The target is the Ylxp-like protein from Clostridium.

Target sequence: MIIGTAEIVIRISWANSLKEKRMVSRSILAKIKNKFNISVAEIENMDEHKKLTIGLCCVSNSTNKSNEIINEVINFIYDNTEGEVIDVFTEIL

Starting nanobody, numbered sequentially along the chain: QVQLVESGGGLVQPGRSLRLSCAASGYTGTIYSVAWYRQAPGKQRELVASIIGDRSINYADSVKGRFTISRDNGKNTVYLQMNSLKPEDTAVYYCNVGARDYWGQGTQVTVSS

Backbone model:
């Protein structure tokens, strides 16, 4: 069993409140969940309204497949986020 | 645990080129986010170049057009190609992977006549 993980940090420079950040967070998380069969959530920086930290994981039978899934989700985030991706960290377990 | 090893530094004459490498061991994912920093004696560490996937590449103004950052996912290695080197590029160069605050010992680059 291979577990792929990723942490993605998104800067939302225009957000001036946690309400505005939560709108962005809810939107992108819903889109990811609709497109991909993975576990995804906001995992850090809950009190920072200009920074959204998304964690995700997937299960597969190979390192190559896990990297493919993670790459697809990361590209989807780039294409569908209302903020700027400023960091990505991935790990295969 | 993740370990980063920078290499490729050295003493070169102005106008010459160097290629720095950053190799990650103990890292099992794809390297998406990498930055190169440099620190000259008595100065603060400054960002030189950063890359996130194939979507976000940034350079300090002082190196634009001369330096190129790239990554090789098949080898978990990141590169900094430094062309047209100047004496002001003299520094210890460090790589950093993601927000994980992983740093190596650095590699010395000295540009002098």
């Amino acid at each position: 069993m291979i577990i792929g993980t990723a942490e993605i940090v998104i800067r939302i420079s225009w957000a001036n409140s946690l309400k505005e950040k939560r709108m962005v967070s809810r939107s992108i998380l819903a889109k990811i969940k609709n497109k991909f069969n993975i576990s995804v959530a906001e995992i850090e920086n809950m009190d920072e309204h200009k920074k959204l930290t998304i964690g995700l994981c997937c299960v597969s039978n190979s390192t190559n497949k896990s990297n493919e899934i993670i790459n697809e989700v990361i590209n989807f985030i780039y294409d569908n986020t209302e903020g700027e991706v400023i960091d990505v960290f991935t790990e295969i377990l | 645990q993740v370990q980063l090893v920078e290499s490729g530094g050295g003493l070169v004459q102005p106008g010459r080129s160097l290629r720095l490498s950053c190799a990650a061991s103990g890292y099992t994912g794809t390297i998406y986010s990498v930055a190169w920093y440099r620190q000259a004696p008595g100065k603060q560490r400054e960002l030189v170049a950063s890359i996130i996937g194939d979507r976000s590449i940034n350079y300090a103004d002082s190196v634009k057009g001369r330096f190129t950052i790239s990554r090789d996912n098949g080898k978990n290695t990141v590169y900094l190609q430094m062309n047209s080197l100047k004496p002001e590029d003299t520094a210890v160069y460090y790589c950093n992977v993601g927000a994980r605050d992983y740093w190596g010992q650095g590699t010395q680059v000295t540009v002098s006549s």

All structures and outcomes here come from computational predictions of the binding interface, not from measurements.

The first round makes the replacement R100K in the binder's CDR3, where the arginine forms a salt bridge with target E7 and rests against target F89. The variant ranks lower than the starting design, which remains the running best. No reliable binding pose emerges. Lysine keeps the charge, so arginine's broad, flat guanidinium group may matter as well.

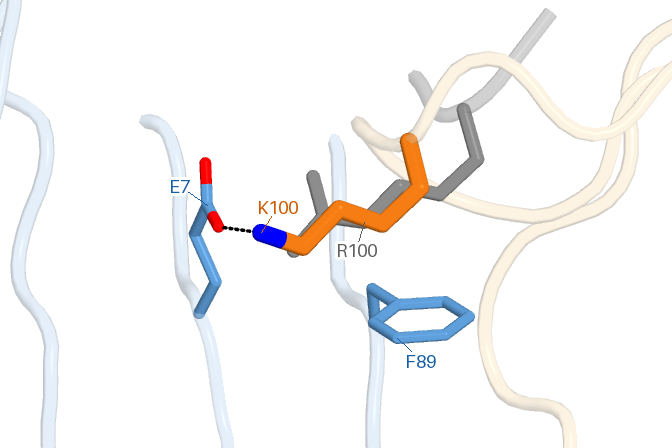
R100K near target E7 and F89, with the old side chain in gray, the new one in orange and target residues in blue. Each close-up shows one of several predicted models, with close polar atoms joined by dashes; only those that persist from model to model count as bonds in the text.

Next is G98P, at a CDR3 glycine that only grazes target D87. This is predicted to be advantageous and becomes the running best. Proline makes just as little contact, but binder S56 gains a hydrogen bond to target Y78 and binder A99 meets target F89, while binder S33 loses its packing against target V88. Proline restricts the backbone, so it may help by shaping the loop.

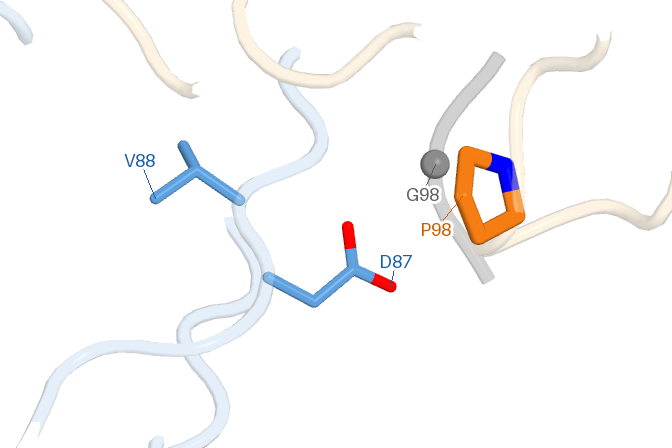
G98P near target D87 and V88.

Round three combines Y32L/P98S. In CDR1, Y32 hydrogen-bonds to target N71 and lies against target I74, V88 and T90, while P98 brushes target D87. The pair ranks far lower, and its placement on the target is uncertain. Leucine lacks tyrosine's hydroxyl and ring, and serine lacks proline's rigidity; either loss could be responsible.

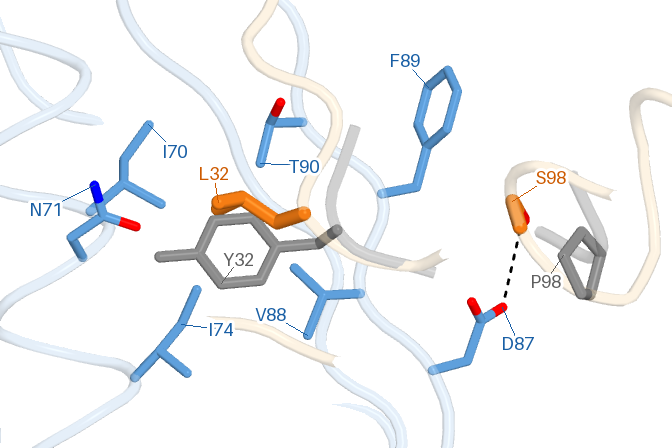
Y32L/P98S with target residues including N71, I74, D87, V88 and T90.

In T28F/R55Y, the CDR1 threonine being replaced hydrogen-bonds to the backbone of target I92. The CDR2 arginine lies against target Y78 and forms a salt bridge with target D79. Predicted affinity is much lower, with no dependable pose. Phenylalanine cannot supply the hydroxyl, nor tyrosine the charge, so each may remove a useful polar contact.

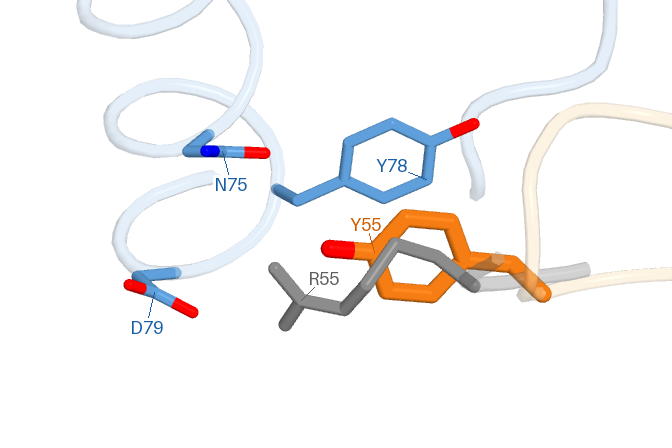
R55Y near target N75, Y78 and D79.

The replacement S33V alters a CDR1 serine that hydrogen-bonds to target D87. It is predicted to be severely damaging, and the complex can no longer be modelled with confidence. A small hydroxyl suits the carboxylate of D87, whereas valine would present a branched, nonpolar group with no side-chain donor.

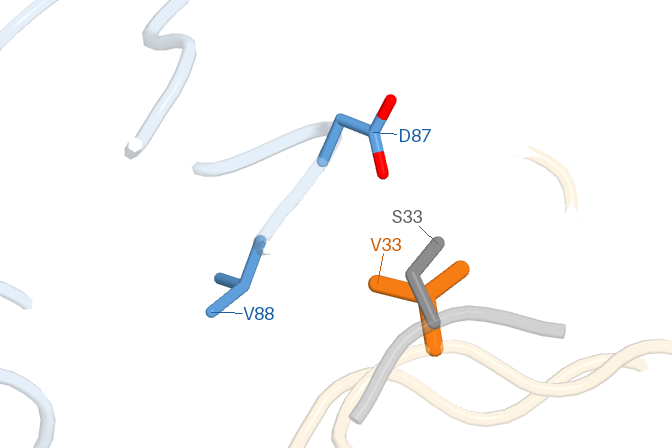
S33V near target D87 and V88.

Round six tries G29D/T30R in CDR1. G29 skims target T90, E91 and I92, and T30 hydrogen-bonds through its backbone to target T90. The design falls far below the running best and has no trustworthy pose. Aspartate might be repelled by target E91, or the loop may need glycine's flexibility, but the arginine's share is unknown.

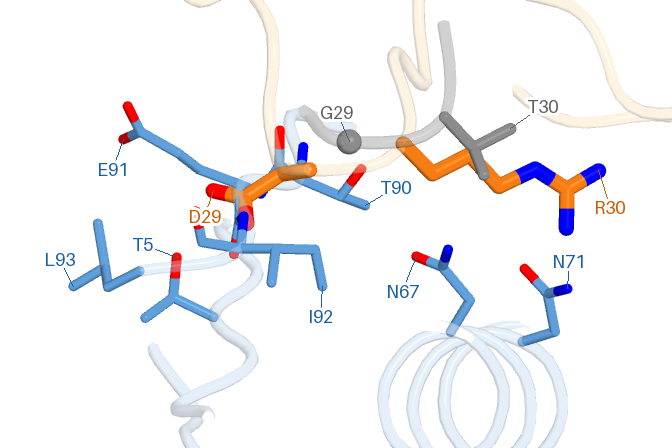
G29D/T30R laid onto the earlier design's pose, near target N67, N71, T90, E91 and I92.

G29K/I52W changes the same lightly contacting glycine along with a CDR2 isoleucine that nestles against target I86 and V88. The ranking drops sharply, again without a clear pose. Tryptophan may be too large for this spot. Both acidic and basic replacements of G29 have now appeared in much weaker-ranking designs, which hints at a preference for glycine, though neither is tested alone.

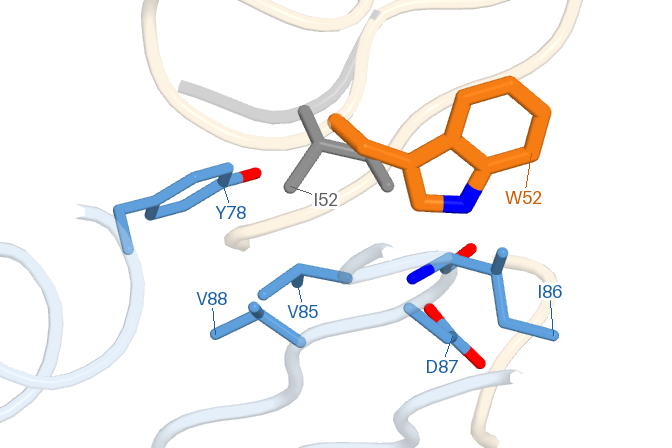
I52W laid onto the earlier design's pose, near target Y78 and V85 to V88.

With V97L, a CDR3 valine that touches target F89 grows by a carbon. Predicted affinity is far lower, and the binding arrangement is unresolved. Both side chains are hydrophobic, so shape is the likely issue: valine is shorter and branches closer to the backbone.

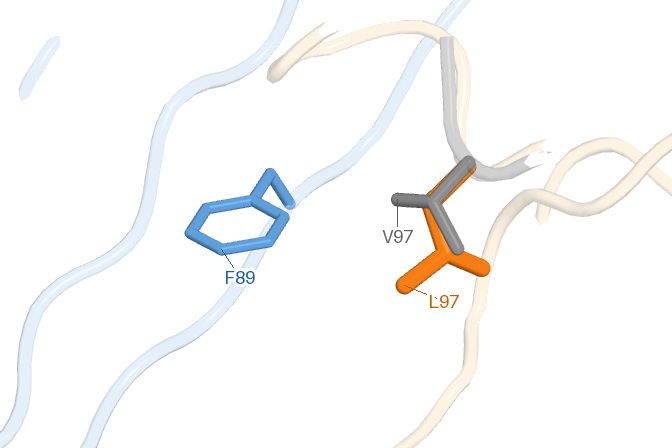
V97L beside target F89.

Round nine introduces T30V/A99R. Binder T30 and A99 use their backbones to hydrogen-bond to target T90 and D87, respectively, and A99 also touches target F89. The pair ranks far higher and is carried forward. Those contacts survive, and V30 adds packing against target N67. R99 reaches target V9 and forms salt bridges with target E7 and E44. A long, positive side chain seems well matched to this acidic patch, although the gain cannot be divided between the replacements.

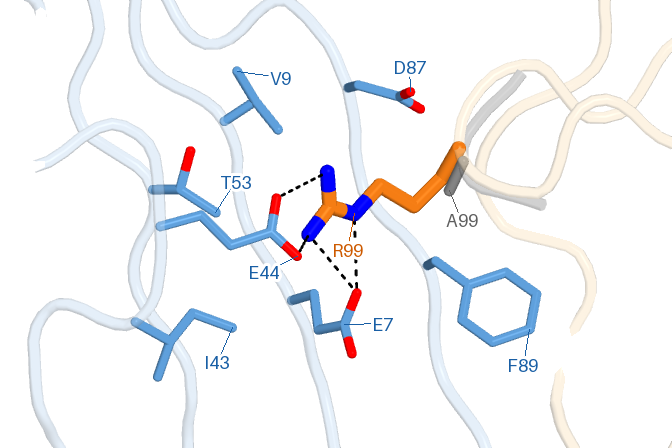
A99R with target residues including E7, V9, E44, D87 and F89.

T28S/P98G trims a threonine that both hydrogen-bonds to and leans on target I92, and restores glycine where proline grazes target D87. The result ranks lower. S28 keeps a hydrogen bond to the I92 backbone but loses the packing and a backbone-to-backbone bond, while G98 remains peripheral. Binder S33 and R99 gain some packing, evidently not enough. The loss fits the earlier preference for proline, and threonine's methyl group may contribute too.

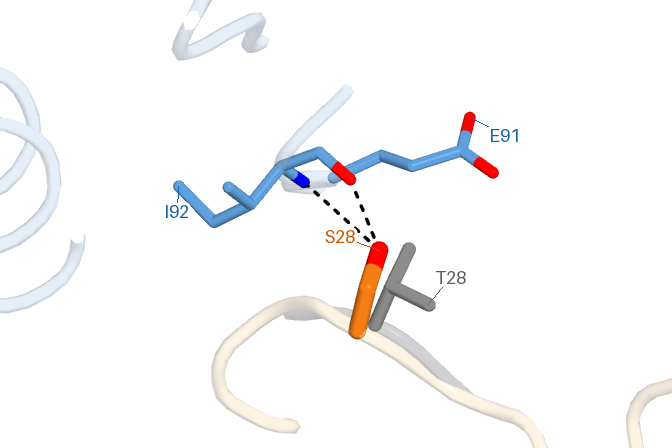
T28S near target E91 and I92.

The next round is V30I/G53I. V30 sits against target N67 with its backbone bonded to target T90, while G53 in CDR2 has no consistent target contact. Predicted affinity is higher, making this the running best. I30 keeps the valine's contacts, and both I53 and its neighbour I52 now press against target Y78. Fuller hydrophobic cover of that ring is a plausible reason, though I30 may also help.

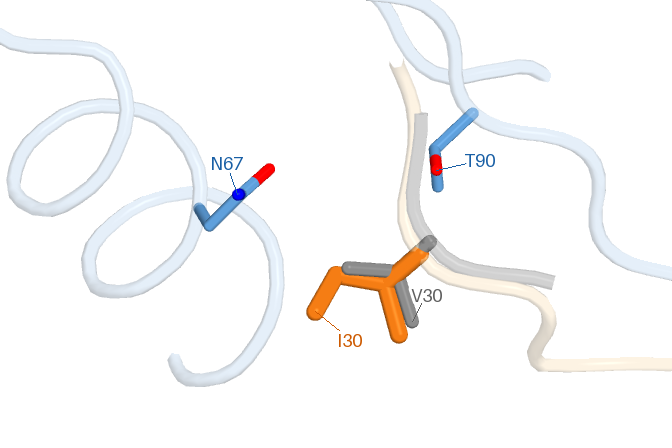
V30I near target N67 and T90.

S56K/R100L replaces the CDR2 serine that hydrogen-bonds to target Y78 and the arginine that engages target E7 and F89. The combination is predicted to be highly damaging. K56 trades the Y78 bond for a salt bridge with target E84, and L100 retains F89 but loses E7. Binder I53 gains contact with target I74, but binder I52 loses Y78 and V88, and binder V97 loses F89. The new salt bridge apparently cannot offset these losses.

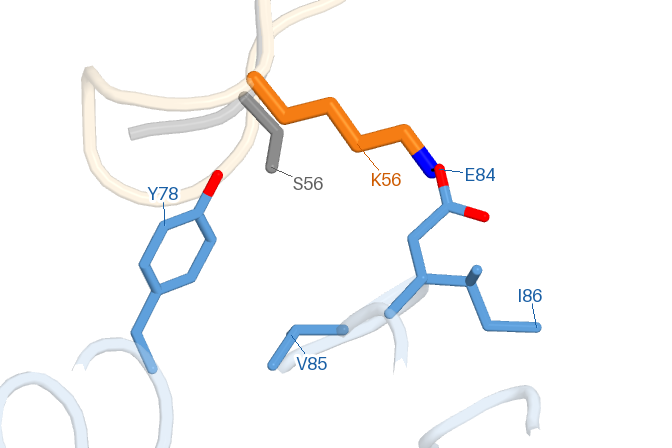
S56K near target Y78, E84, V85 and I86.

Round thirteen makes S33R/R99I. S33 hydrogen-bonds to target D87 and touches target V88; R99 bridges to target E7 and E44 and contacts target V9, D87 and F89. This variant ranks far lower and yields no credible pose. Isoleucine cannot form the salt bridges, and arginine may crowd position 33, where even valine is poorly accommodated.

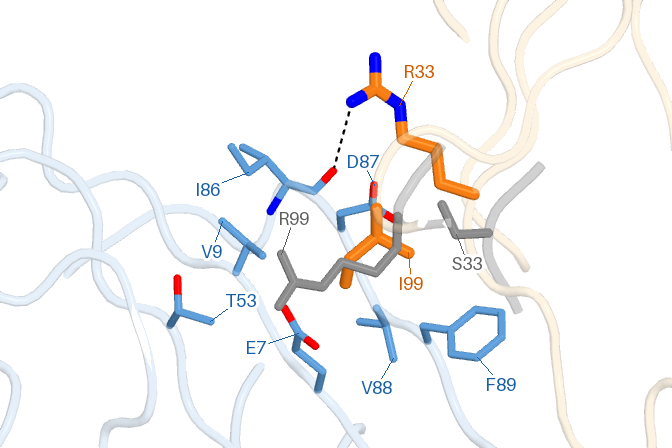
S33R/R99I with target residues including E7, V9, D87, V88 and F89.

In I30S/R55W, the outgoing isoleucine contacts target N67 and T90. The arginine hydrogen-bonds to target N75, lies along target Y78 and pairs with target D79. Predicted affinity falls a long way. S30 keeps only the backbone bond to T90, W55 keeps only the Y78 packing, and binder S56 loses its bond to Y78. Lost packing at position 30 and lost polar contacts in CDR2 could both contribute.

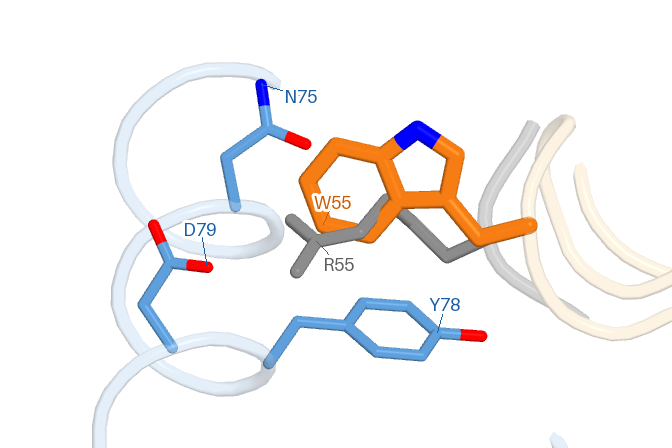
R55W near target N75, Y78 and D79.

I53G/S56R changes two binder residues that meet target Y78, the first by packing and the second by a hydrogen bond. It lands well below the running best, a large drop. Both contacts disappear. R56 forms a salt bridge with target E84 and bonds to the backbone of target V85, but approaches the like charge of target R11. Binder S33 gains a bond to the target V88 backbone. As in the design with K56, reaching E84 seems poor compensation for a looser hold on Y78.

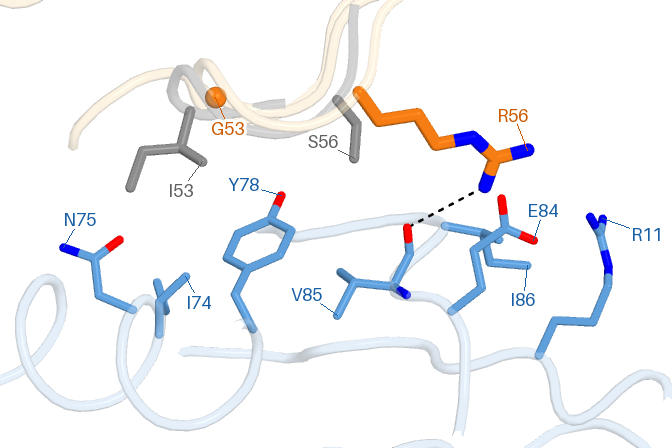
I53G/S56R with target residues including R11, Y78, E84 and V85.

Round sixteen tests I31L, at a CDR1 residue with no lasting target contact. The variant ranks higher and becomes the running best. Leucine makes no regular contact either, so the interface does not explain the gain; an effect on the loop's own packing is possible.

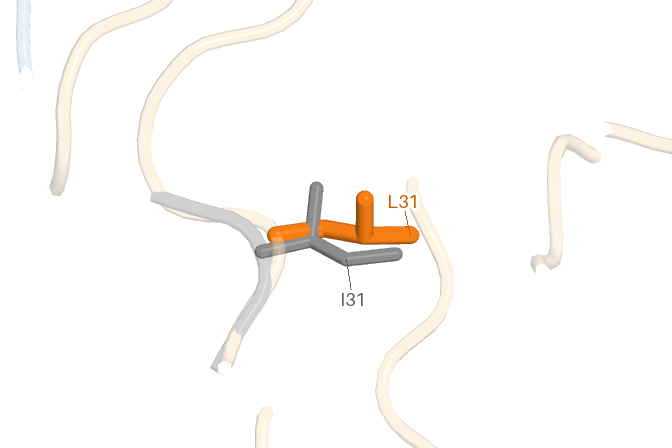
I31L, with no target residue close enough to be drawn.

R55L replaces only the arginine that engages target N75, Y78 and D79. It is predicted to be very damaging and is not kept. Leucine still lies against Y78, but the hydrogen bond and salt bridge are gone. Together with the tyrosine and tryptophan variants, this suggests that packing alone is insufficient here and that arginine's charged tip matters.

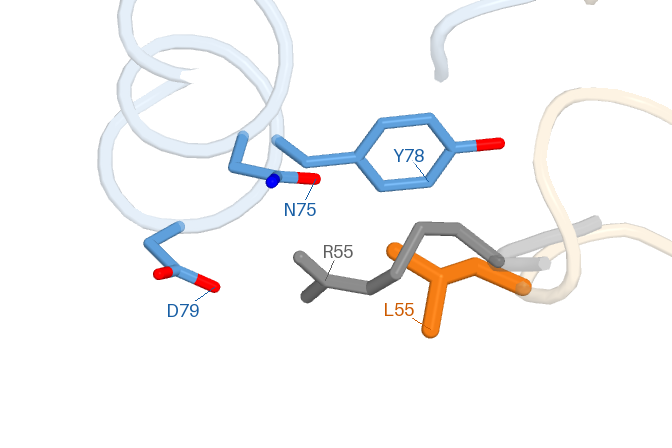
R55L near target N75, Y78 and D79.

The best design overall is the one from round sixteen, carrying T30I/I31L/G53I/G98P/A99R. It ranks far higher than the start, and its interface is predicted with confidence.

Final sequence: QVQLVESGGGLVQPGRSLRLSCAASGYTGILYSVAWYRQAPGKQRELVASIIIDRSINYADSVKGRFTISRDNGKNTVYLQMNSLKPEDTAVYYCNVPRRDYWGQGTQVTVSS

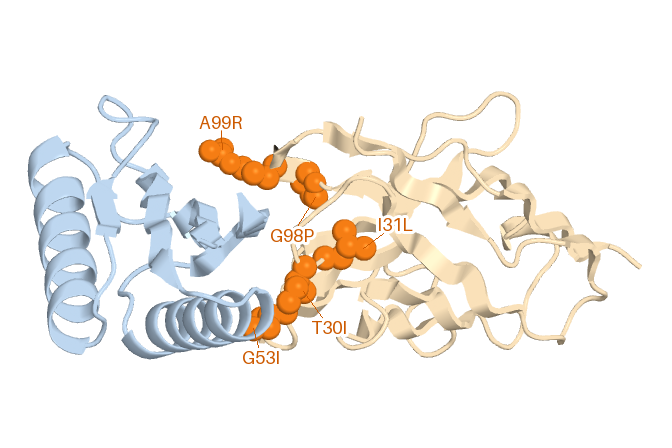
The final complex, with the target in pale blue, the binder in pale orange and side chains that differ from the start as orange spheres.

For this target, the predictions favor a binder that covers the strand from V85 to I92 and the nearby helix, with arginines facing acidic side chains. Binder R99 serves target E7 and E44, binder R100 also serves E7, and binder R55 serves target D79 while bonding to N75. Target Y78 is best met by hydrophobic I52 and I53 and the hydroxyl of S56. Target F89 is surrounded by binder Y27, V97, R99, R100 and Y102.

In CDR1, the favored pattern is threonine at 28 against target I92, a branched hydrophobic residue at 30 against target N67, tyrosine at 32 bonding to target N71, and serine at 33 for target D87. Leucine at 31 and proline at 98 rank higher despite little or no target contact.

The predictions argue against removing the interface arginines, even for lysine at 100, and against valine at 33 or leucine at 97. On evidence from paired replacements only, they also disfavor charged residues at 29, tryptophan at 52 and long basic side chains at 56.